# Side-chain swaps in an antibody Fv against glutaredoxin

The starting design is an antibody Fv that sits across a mostly helical face of a glutaredoxin from Pseudomonadota. All structures and binding outcomes here are computed, and none comes from experiment.

Target sequence: MKSVEIYTSPLCGFCHAAKRLLKQKGVEFSEVNVLTNPGRKQEMIQRANGGYTVPQIFIGETHVGGCDELYALEQAGKLDPLLAA

Starting design: VH: EVQLVESGGGLVQPGGSLRLSCAASGFTISKYDMNWVRQAPGKGLEWVGEILDEKDGGTTHYAESVKGRFTISRDDSKNSLYLQMNSLKTEDTAVYYCAREDTVRESGNKNYNGFDPWGQGTTVTVSS VL: DIVMTQTPLSLSVTPGQPASISCKSSQQVLDSRGKTFLNWVLQKPGQSPQRLIYEVSKRDSGVPDRFSGSGSGTDFTLKISRVEAEDVGVYYCMQTFAHWTFGQGTKLEIK

Co-folded model of the target and the binder:
């Protein structure tokens, strides 16, 4: 199974929705709160090629994007193959 | 029988505080995601917030309209859920329900099957 | 957000007659395995909401078999084969695929 990382901030509704989908899939994921870890926000922006908003989701080395992108992968049937590969 | 019973509602002035309680029976509250939902007079249902089951770390999430003012907690030894409401506004006037999210886990997947049961509700009136 | 649209918004039914309520979602509410996160909820006069049906067609314990749910994709239906006086209230469809949202409700009355 690929590792899953999600960058979040407190009280972020899109972050909550993204985590809800990952839990629905039974995926273990690591969470990086960029507000309580300010140095990790710059890390997120670099890994996301300039994306500075939360959430940012990475599956293995693949940058999925945010909540909308994660849900689009699920509805297209592409999320499960990405998690497994 | 699975039941949820809310208490602690009442009349309070704007800027005041109230603490709502929700007593669970017939199931272990820490095994489920628990939610607070409110219904203003003549309006539909509005999600207030949640506390996740213990397997998901018991973390809390809130609707934007209540962030920073409301706090959800759980006391597993009393099998009870709480909603601390601070800095109350007139728009917080509603019947407040606690609800168990029916979260079935199948082969590690968490399936969200809606709310069951709902409590009977407790009325909060914020008025001068 | 996924918008849930119910029709009709109000329904008057002679006791013993059937009733049918439609719910349409603005996008699909199923995962890649076909599991569909669609519920029906009843709020009787003066009472709290109660779940009737989950996963499109699965009745909760104690719900009479005159209630049936069906549908797929974005189109869902709740049917009551023979309406009884105790069935009055507001019926909501609810999706739980992406967080959750309710339809506007359908008020069922006896005429």
């Amino acid at each position: 199974m690929k590792s899953v990382e999600i960058y979040t901030s407190p009280l972020c509704g899109f972050c909550h929705a993204a985590k809800r989908l990952l839990k629905q899939k039974g995926v273990e994921f690591s969470e990086v709160n960029v507000l309580t870890n300010p140095g990790r926000k710059q890390e997120m922006i670099q890994r996301a090629n300039g994306g500075y908003t939360v959430p940012q989701i990475f599956i293995g080395e693949t940058h999925v994007g945010g909540c909308d992108e994660l849900y689009a992968l699920e509805q297209a049937g592409k999320l499960d193959p990405l998690l497994a590969a | 029988e699975v039941q949820l019973v809310e208490s602690g509602g009442g009349l309070v002035q704007p800027g005041g505080s109230l603490r709502l309680s929700c007593a669970a029976s017939g199931f272990t509250i820490s095994k489920y995601d628990m939610n607070w939902v409110r219904q203003a007079p003549g309006k539909g249902l509005e999600w207030v917030g949640e506390i996740l089951d213990e397997k998901d770390g018991g973390t809390t999430h809130y609707a934007e309209s209540v962030k920073g003012r409301f706090t959800i907690s759980r006391d597993d030894s009393k099998n009870s859920l709480y909603l601390q409401m601070n800095s109350l506004k007139t728009e917080d006037t509603a019947v407040y329900y606690c609800a168990r999210e029916d979260t079935v886990r199948e082969s590690g997947n968490k399936n969200y099957n809606g709310f069951d049961p709902w409590g009977q509700g407790t009325t909060v009136t914020v008025s001068s | 957000d996924i918008v849930m649209t119910q029709t009709p918004l109000s329904l008057s039914v002679t006791p013993g007659q059937p009733a049918s309520i439609s719910c349409k979602s603005s996008q699909q509410v199923l995962d890649s395995r076909g599991k569909t996160f669609l519920n029906w909820v009843l709020q009787k006069p003066g009472q709290s909401p109660q779940r009737l049906i989950y996963e499109v067609s699965k009745r909760d314990s104690g719900v009479p078999d005159r209630f049936s749910g069906s549908g797929s994709g974005t189109d869902f239906t709740l049917k009551i084969s023979r309406v009884e006086a105790e069935d009055v209230g507001v019926y909501y469809c609810m999706q739980t695929f992406a967080h959750w949202t309710f339809g506007q409700g359908t008020k069922l009355e006896i005429k």

Numbering runs sequentially along each chain and follows no antibody scheme. The heavy chain covers the target from L11 to K25: heavy-chain E50 hydrogen-bonds to target H16, heavy-chain E101 forms a salt bridge with target R20, and heavy-chain Y112 lies against target R20 and Q24. The light chain also reaches R20 and extends over the target's Y71, E74, Q75 and D80.

## Step 1: light-chain H to P at position 99

Swapping H to P at light-chain position 99, in CDR-L3, raises predicted affinity, and the variant becomes the running best. The histidine offers a backbone hydrogen bond to target R20, whereas the proline nestles against target H16, A17 and R20. Heavy-chain W47, E50 and L52 also gain packing, though heavy-chain H61 and K110 lose hydrogen bonds. The rigid ring probably fits the helix surface while steadying its own loop.

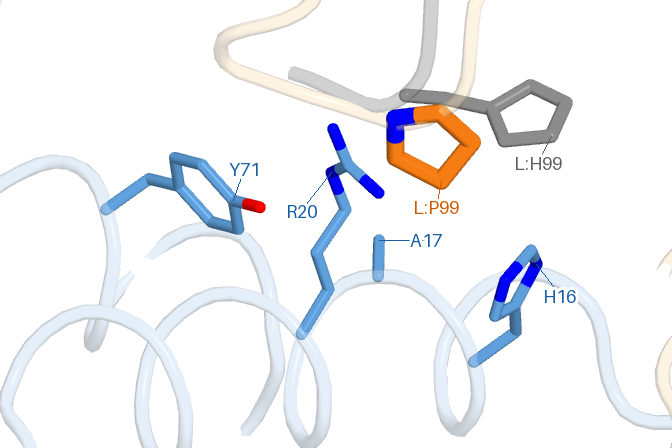
Light-chain H to P at position 99 is shown with the old side chain gray, the new one orange, and target H16, A17, R20 and Y71 blue. Each close-up shows one of several predicted models, with close polar atoms joined by dashes; the text follows the consensus of the predictions, so the two can differ.

## Step 2: heavy-chain Y to I at position 112

With Y to I at heavy-chain position 112, in CDR-H3, the design ranks far worse, so tyrosine stays. In the running best, it lies along target R20 and Q24 and hydrogen-bonds to the R20 backbone. The variant cannot be placed reliably, plausibly because isoleucine has neither the broad ring nor the hydroxyl.

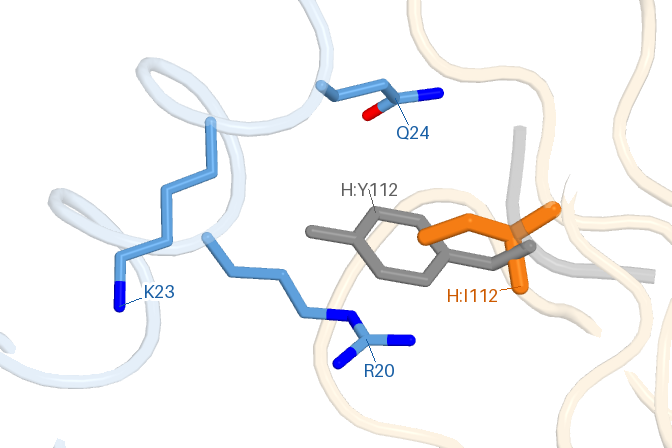
Heavy-chain Y to I at position 112 is drawn beside target R20, K23 and Q24.

## Step 3: heavy-chain E to H at position 50

Predicted affinity is far lower after E to H at heavy-chain position 50, in CDR-H2, and the swap is dropped. The glutamate touches target H16 and hydrogen-bonds to it, while the histidine variant has no dependable pose. Losing a negative charge near target H16 and R20 is a likely cause.

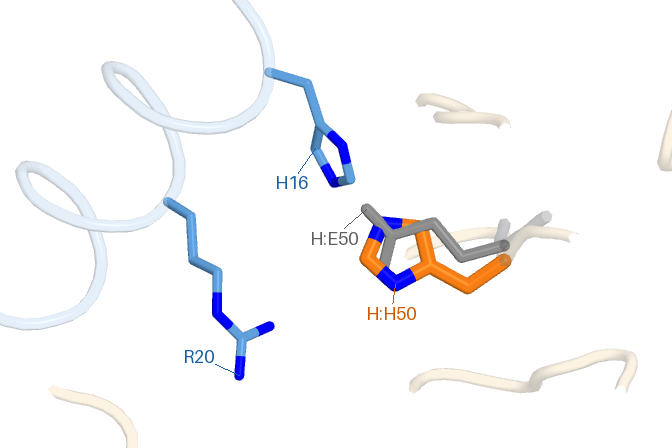
Heavy-chain E to H at position 50 is laid onto the earlier pose, with target H16 and R20.

## Step 4: heavy-chain Y to D at position 112

The swap of Y to D at heavy-chain position 112 ranks far worse, leaving the running best unchanged. The model finds no convincing arrangement to replace the tyrosine's contacts with target R20 and Q24. Aspartate might seem a natural partner for arginine, but its result, like isoleucine's, suggests that reach and a flat surface matter here.

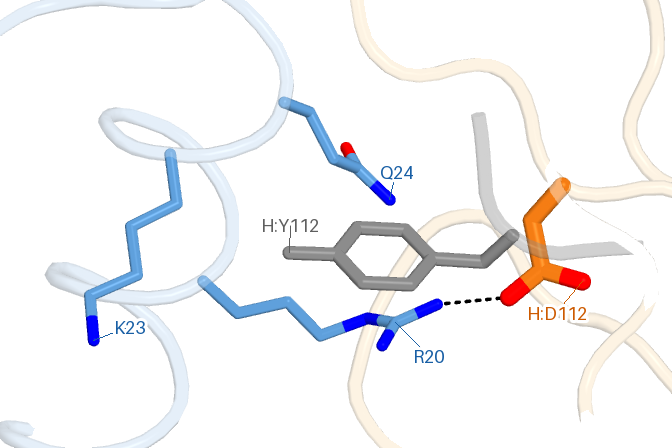
Heavy-chain Y to D at position 112 appears with target R20, K23 and Q24.

## Step 5: heavy-chain L to I at position 52

Changing L to I at heavy-chain position 52, in CDR-H2, makes binding more likely by the model, and is carried forward. Both isomers rest against target K23, so the local contact does not explain the gain. Elsewhere, heavy-chain K110 and Y112 gain hydrogen bonds with target Q24, while light-chain F37 eases away from it. The different branching may shift how the loops settle.

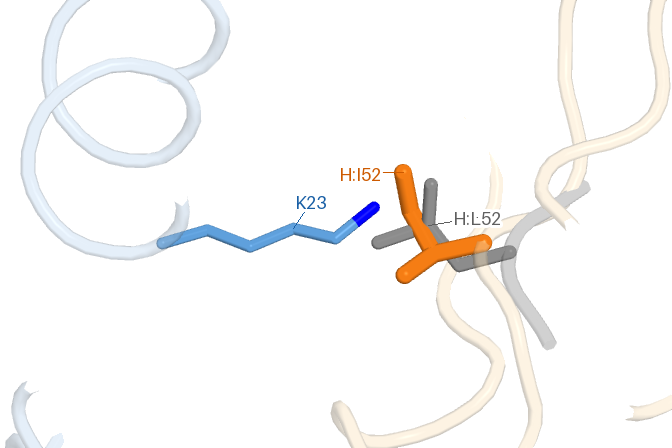
Heavy-chain L to I at position 52 is shown next to target K23.

## Step 6: light-chain Q to Y at position 28 and F to M at position 37

Together, Q to Y at position 28 and F to M at position 37, both in light-chain CDR-L1, rank far worse, and neither is kept. Beforehand, the light-chain Q28 backbone hydrogen-bonds to target Q75, and light-chain F37 only grazes target Q24. The variant's pose is too uncertain to interpret, and the loss cannot be assigned to either swap.

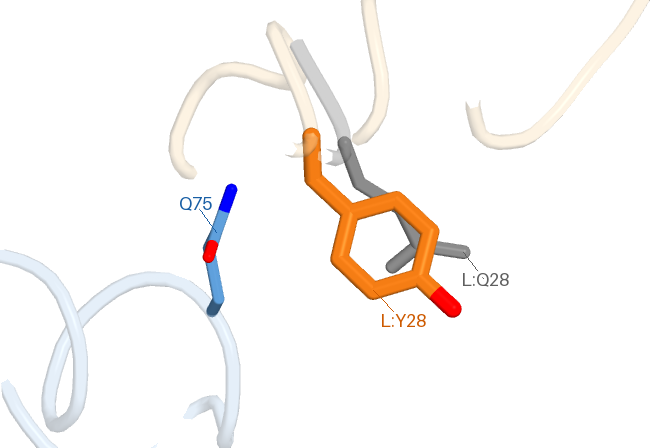
Light-chain Q to Y at position 28 is overlaid on the earlier pose, near target Q75.

## Step 7: heavy-chain I to D at position 52 and light-chain W to I at position 100

Pairing I to D at heavy-chain position 52 with W to I at light-chain position 100 gives higher predicted affinity and a new running best. The aspartate makes a salt bridge with target K23, where isoleucine offers only packing. In CDR-L3, the tryptophan's contact with target H16 and R20 dwindles to a faint brush with R20.

Heavy-chain R105 and light-chain A98 gain hydrogen bonds and light-chain F97 reaches target L21, while heavy-chain Y112 loses its bond to the target Q24 backbone. The charge pair is an attractive explanation, but removing the bulky tryptophan could also help, and neither swap is tested alone.

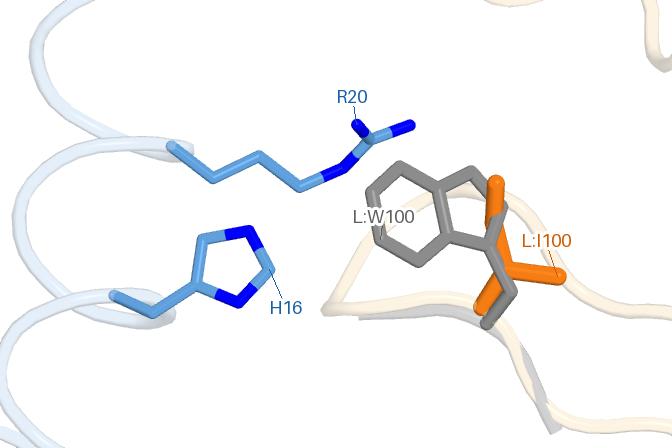
Light-chain W to I at position 100 is drawn with target H16 and R20.

## Step 8: light-chain L to Q at position 30 and F to W at position 97

The light-chain swaps L to Q at position 30 and F to W at position 97 leave the ranking about the same and are not adopted. In CDR-L3, tryptophan keeps the phenylalanine's contacts and adds target Q24 and E74. In CDR-L1, position 30 loses its backbone hydrogen bond to target Q75, and light-chain S32 loses its bond to target K25. The effects may cancel, or both may be small.

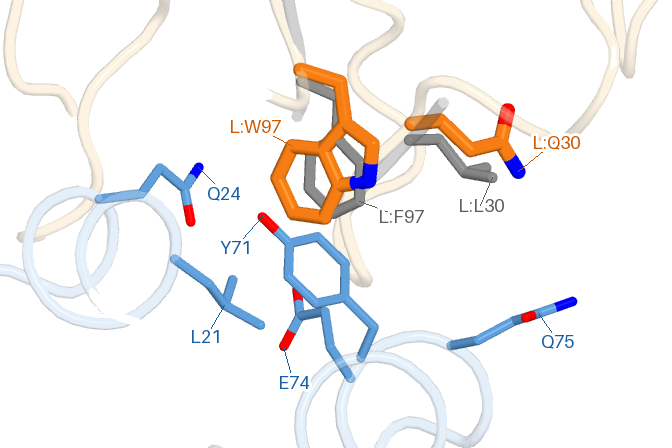
Light-chain L to Q at position 30 and F to W at position 97 appear with target L21, Q24, Y71, E74 and Q75.

## Step 9: light-chain L to Y at position 30

The variant with L to Y at light-chain position 30 ranks better and takes over as the running best. The backbone hydrogen bond to target Q75 survives, and the tyrosine now leans on that residue too. Light-chain S32 and F97 gain packing with target E74 and Q75, respectively. The ring seems to add contact surface without disturbing existing bonds.

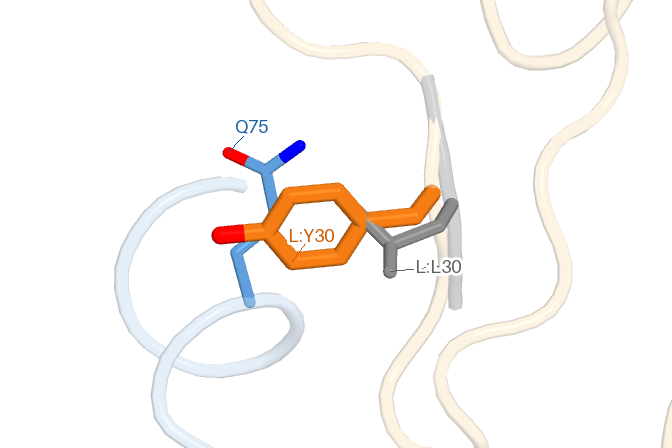
Light-chain L to Y at position 30 is shown beside target Q75.

## Step 10: light-chain F to E at position 37

By the model, F to E at light-chain position 37 makes binding far less likely, so phenylalanine remains. Glutamate turns a marginal contact with target Q24 into a hydrogen bond. However, heavy-chain R105 and Y112 lose bonds to the target backbone, and heavy-chain N109 leaves target K25. The ring may support the neighboring loops, or a charge may be costly to bury here.

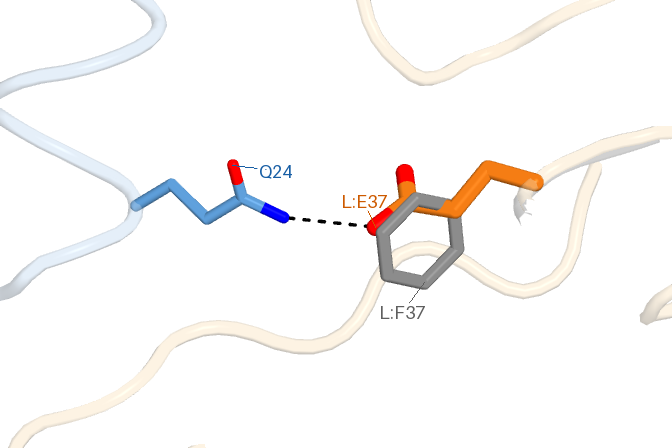
Light-chain F to E at position 37 is drawn near target Q24.

## Step 11: heavy-chain K to Q at position 110

Predicted affinity hardly moves with K to Q at heavy-chain position 110, in CDR-H3, and the running best stands. Either residue touches target Q24 and hydrogen-bonds to it through its own backbone, which probably explains the tolerance. Heavy-chain D33 and D56 gain salt bridges to target K23, while the losses include the bridge from heavy-chain E50 to target R20.

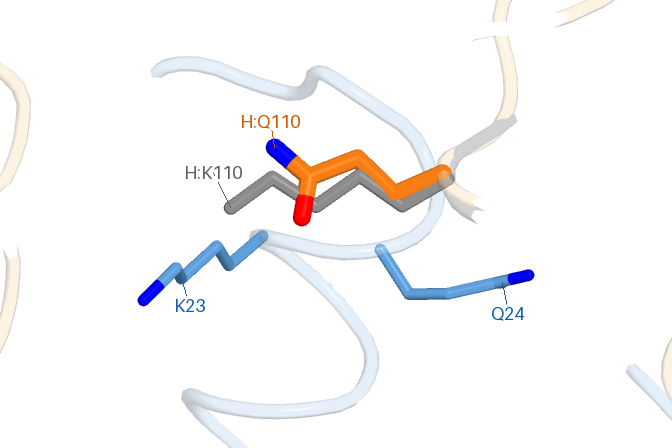
Heavy-chain K to Q at position 110 appears with target K23 and Q24.

## Step 12: light-chain F to W at position 97

On its own, F to W at light-chain position 97 ranks about level with the running best and is set aside. Contacts with target R20, L21 and Y71 persist, and the larger ring trades target Q75 for Q24 and E74. Heavy-chain E50 loses its bridge to target R20, and light-chain S32 its bond to target K25, perhaps offsetting the extra surface.

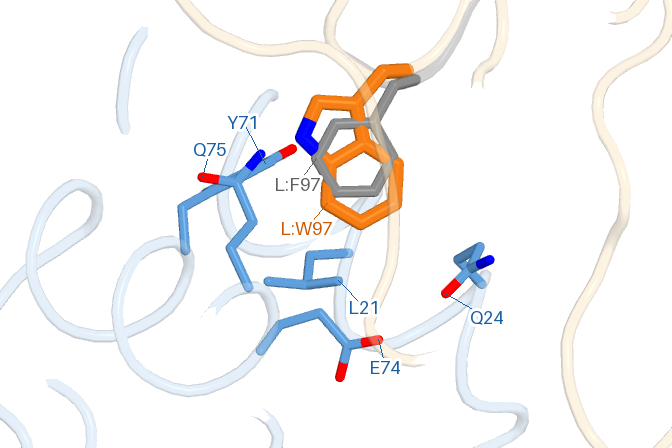
Light-chain F to W at position 97 is shown among target L21, Q24, Y71, E74 and Q75.

## Step 13: heavy-chain N to Y at position 109 and light-chain D to Q at position 31

Combining N to Y at heavy-chain position 109 with D to Q at light-chain position 31 lowers predicted affinity sharply, and both are discarded. The tyrosine stays against target K25 and adds a hydrogen bond to target D80. The glutamine removes a like charge near target E74 but gives up the aspartate's bond to target Q24.

Light-chain Q28 and Y30 lose their backbone bonds to target Q75, with Y30 now meeting target L21 and Q24. A displaced CDR-L1 may be the cost, though neither swap can be singled out.

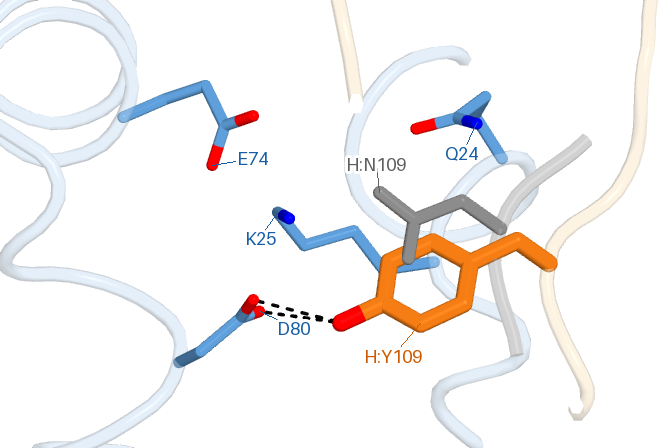
Heavy-chain N to Y at position 109 is drawn with target Q24, K25, E74 and D80.

## Step 14: light-chain P to A at position 99

Going from P to A at light-chain position 99 ranks far worse, so proline is retained. Its snug fit against target H16, A17 and R20 shrinks to glancing contact with H16 and R20. Light-chain I100 gains packing with target R20, but light-chain F97 loses its bond to that arginine and its contact with target L21. Since histidine and alanine both trail proline, the ring's shape and stiffness probably matter.

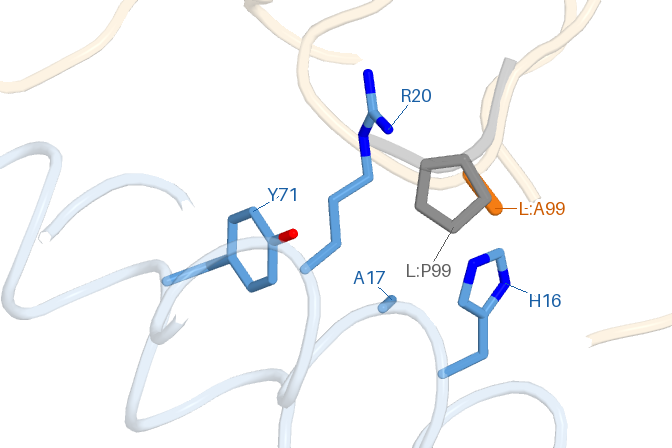
Light-chain P to A at position 99 appears beside target H16, A17, R20 and Y71.

## Step 15: light-chain S to R at position 32

After S to R at light-chain position 32, in CDR-L1, the model finds binding much less likely, and serine stays. Arginine gains a salt bridge with target D80 and touches target G77, but forfeits the serine's side-chain hydrogen bonds to target K25 and E74. It also brings positive charge close to that lysine, and heavy-chain R105 and N109 lose contacts. These costs appear to outweigh the new bridge.

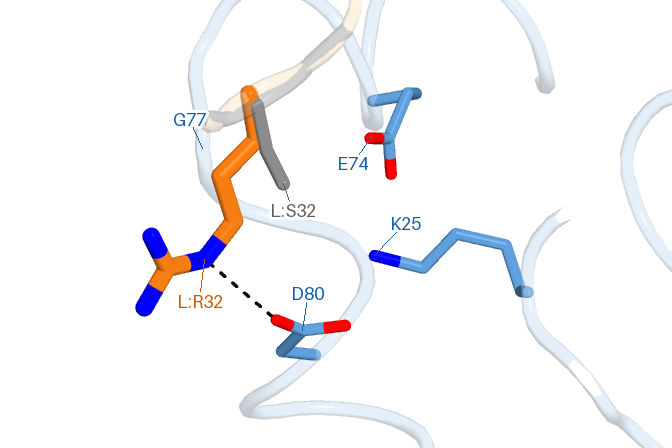
Light-chain S to R at position 32 is shown with target K25, E74, G77 and D80.

## Step 16: light-chain T to Y at position 96

The swap of T to Y at light-chain position 96, in CDR-L3, ranks worse and is not kept. Its backbone bond to target R20 remains, and light-chain F37 gains contact with target Q24. But heavy-chain E50 loses its bridge to target R20, and heavy-chain D52 and R105 lose contacts with target K23. The added bulk may nudge the heavy chain out of place.

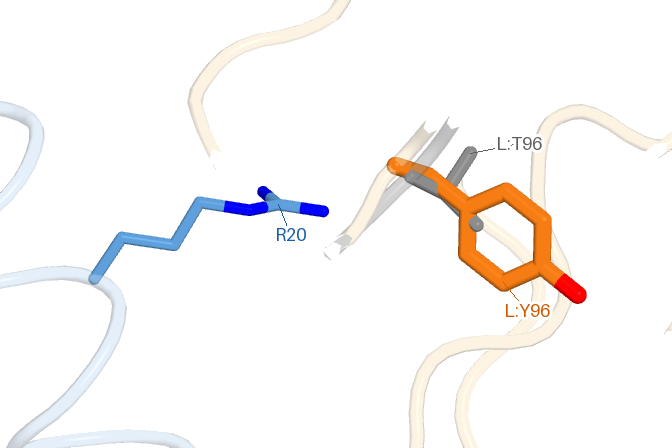
Light-chain T to Y at position 96 is drawn next to target R20.

## The resulting design

The overall best is the design from step 9, which ranks far better than the start and has a confidently predicted interface. It carries heavy-chain D52 and light-chain Y30, P99 and I100.

Final design: VH: EVQLVESGGGLVQPGGSLRLSCAASGFTISKYDMNWVRQAPGKGLEWVGEIDDEKDGGTTHYAESVKGRFTISRDDSKNSLYLQMNSLKTEDTAVYYCAREDTVRESGNKNYNGFDPWGQGTTVTVSS VL: DIVMTQTPLSLSVTPGQPASISCKSSQQVYDSRGKTFLNWVLQKPGQSPQRLIYEVSKRDSGVPDRFSGSGSGTDFTLKISRVEAEDVGVYYCMQTFAPITFGQGTKLEIK

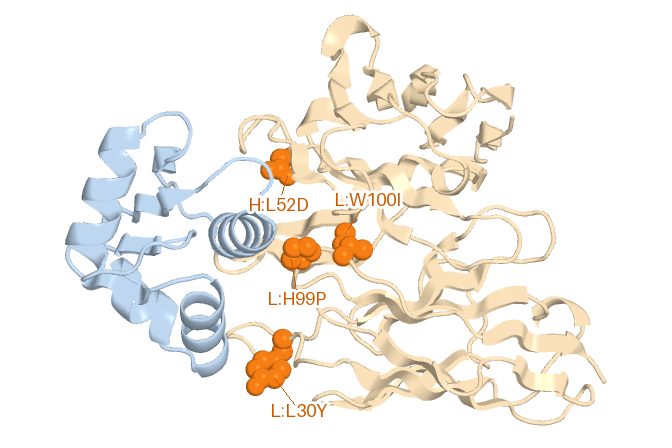
The whole final complex is shown with the target pale blue, the binder pale orange, and side chains that differ from the start as orange spheres.

## What this target wants from a binder

The predictions favor a close fit along the target helix from H16 to K25. Light-chain P99 supplies a compact, rigid ring against target H16, A17 and R20, and heavy-chain Y112 supplies a hydrogen-bonding aromatic across target R20 and Q24. Acidic side chains meet the helix's positive charges: heavy-chain E50 and E101 at target R20, and heavy-chain D52 at target K23, although D52's benefit is seen only together with light-chain I100.

Around target Y71, E74 and Q75, the predictions favor tyrosine at light-chain position 30, phenylalanine or tryptophan at 97, and a small hydrogen-bonding serine at 32. Heavy-chain position 110, which bonds through its backbone, accepts lysine or glutamine.

They argue against shrinking heavy-chain Y112, losing the acid at heavy-chain position 50, replacing light-chain P99, putting an acid at light-chain position 37, or adding bulk at light-chain positions 32 and 96. On this surface, a new hydrogen bond or salt bridge is not expected to help if it unseats the contacts around it.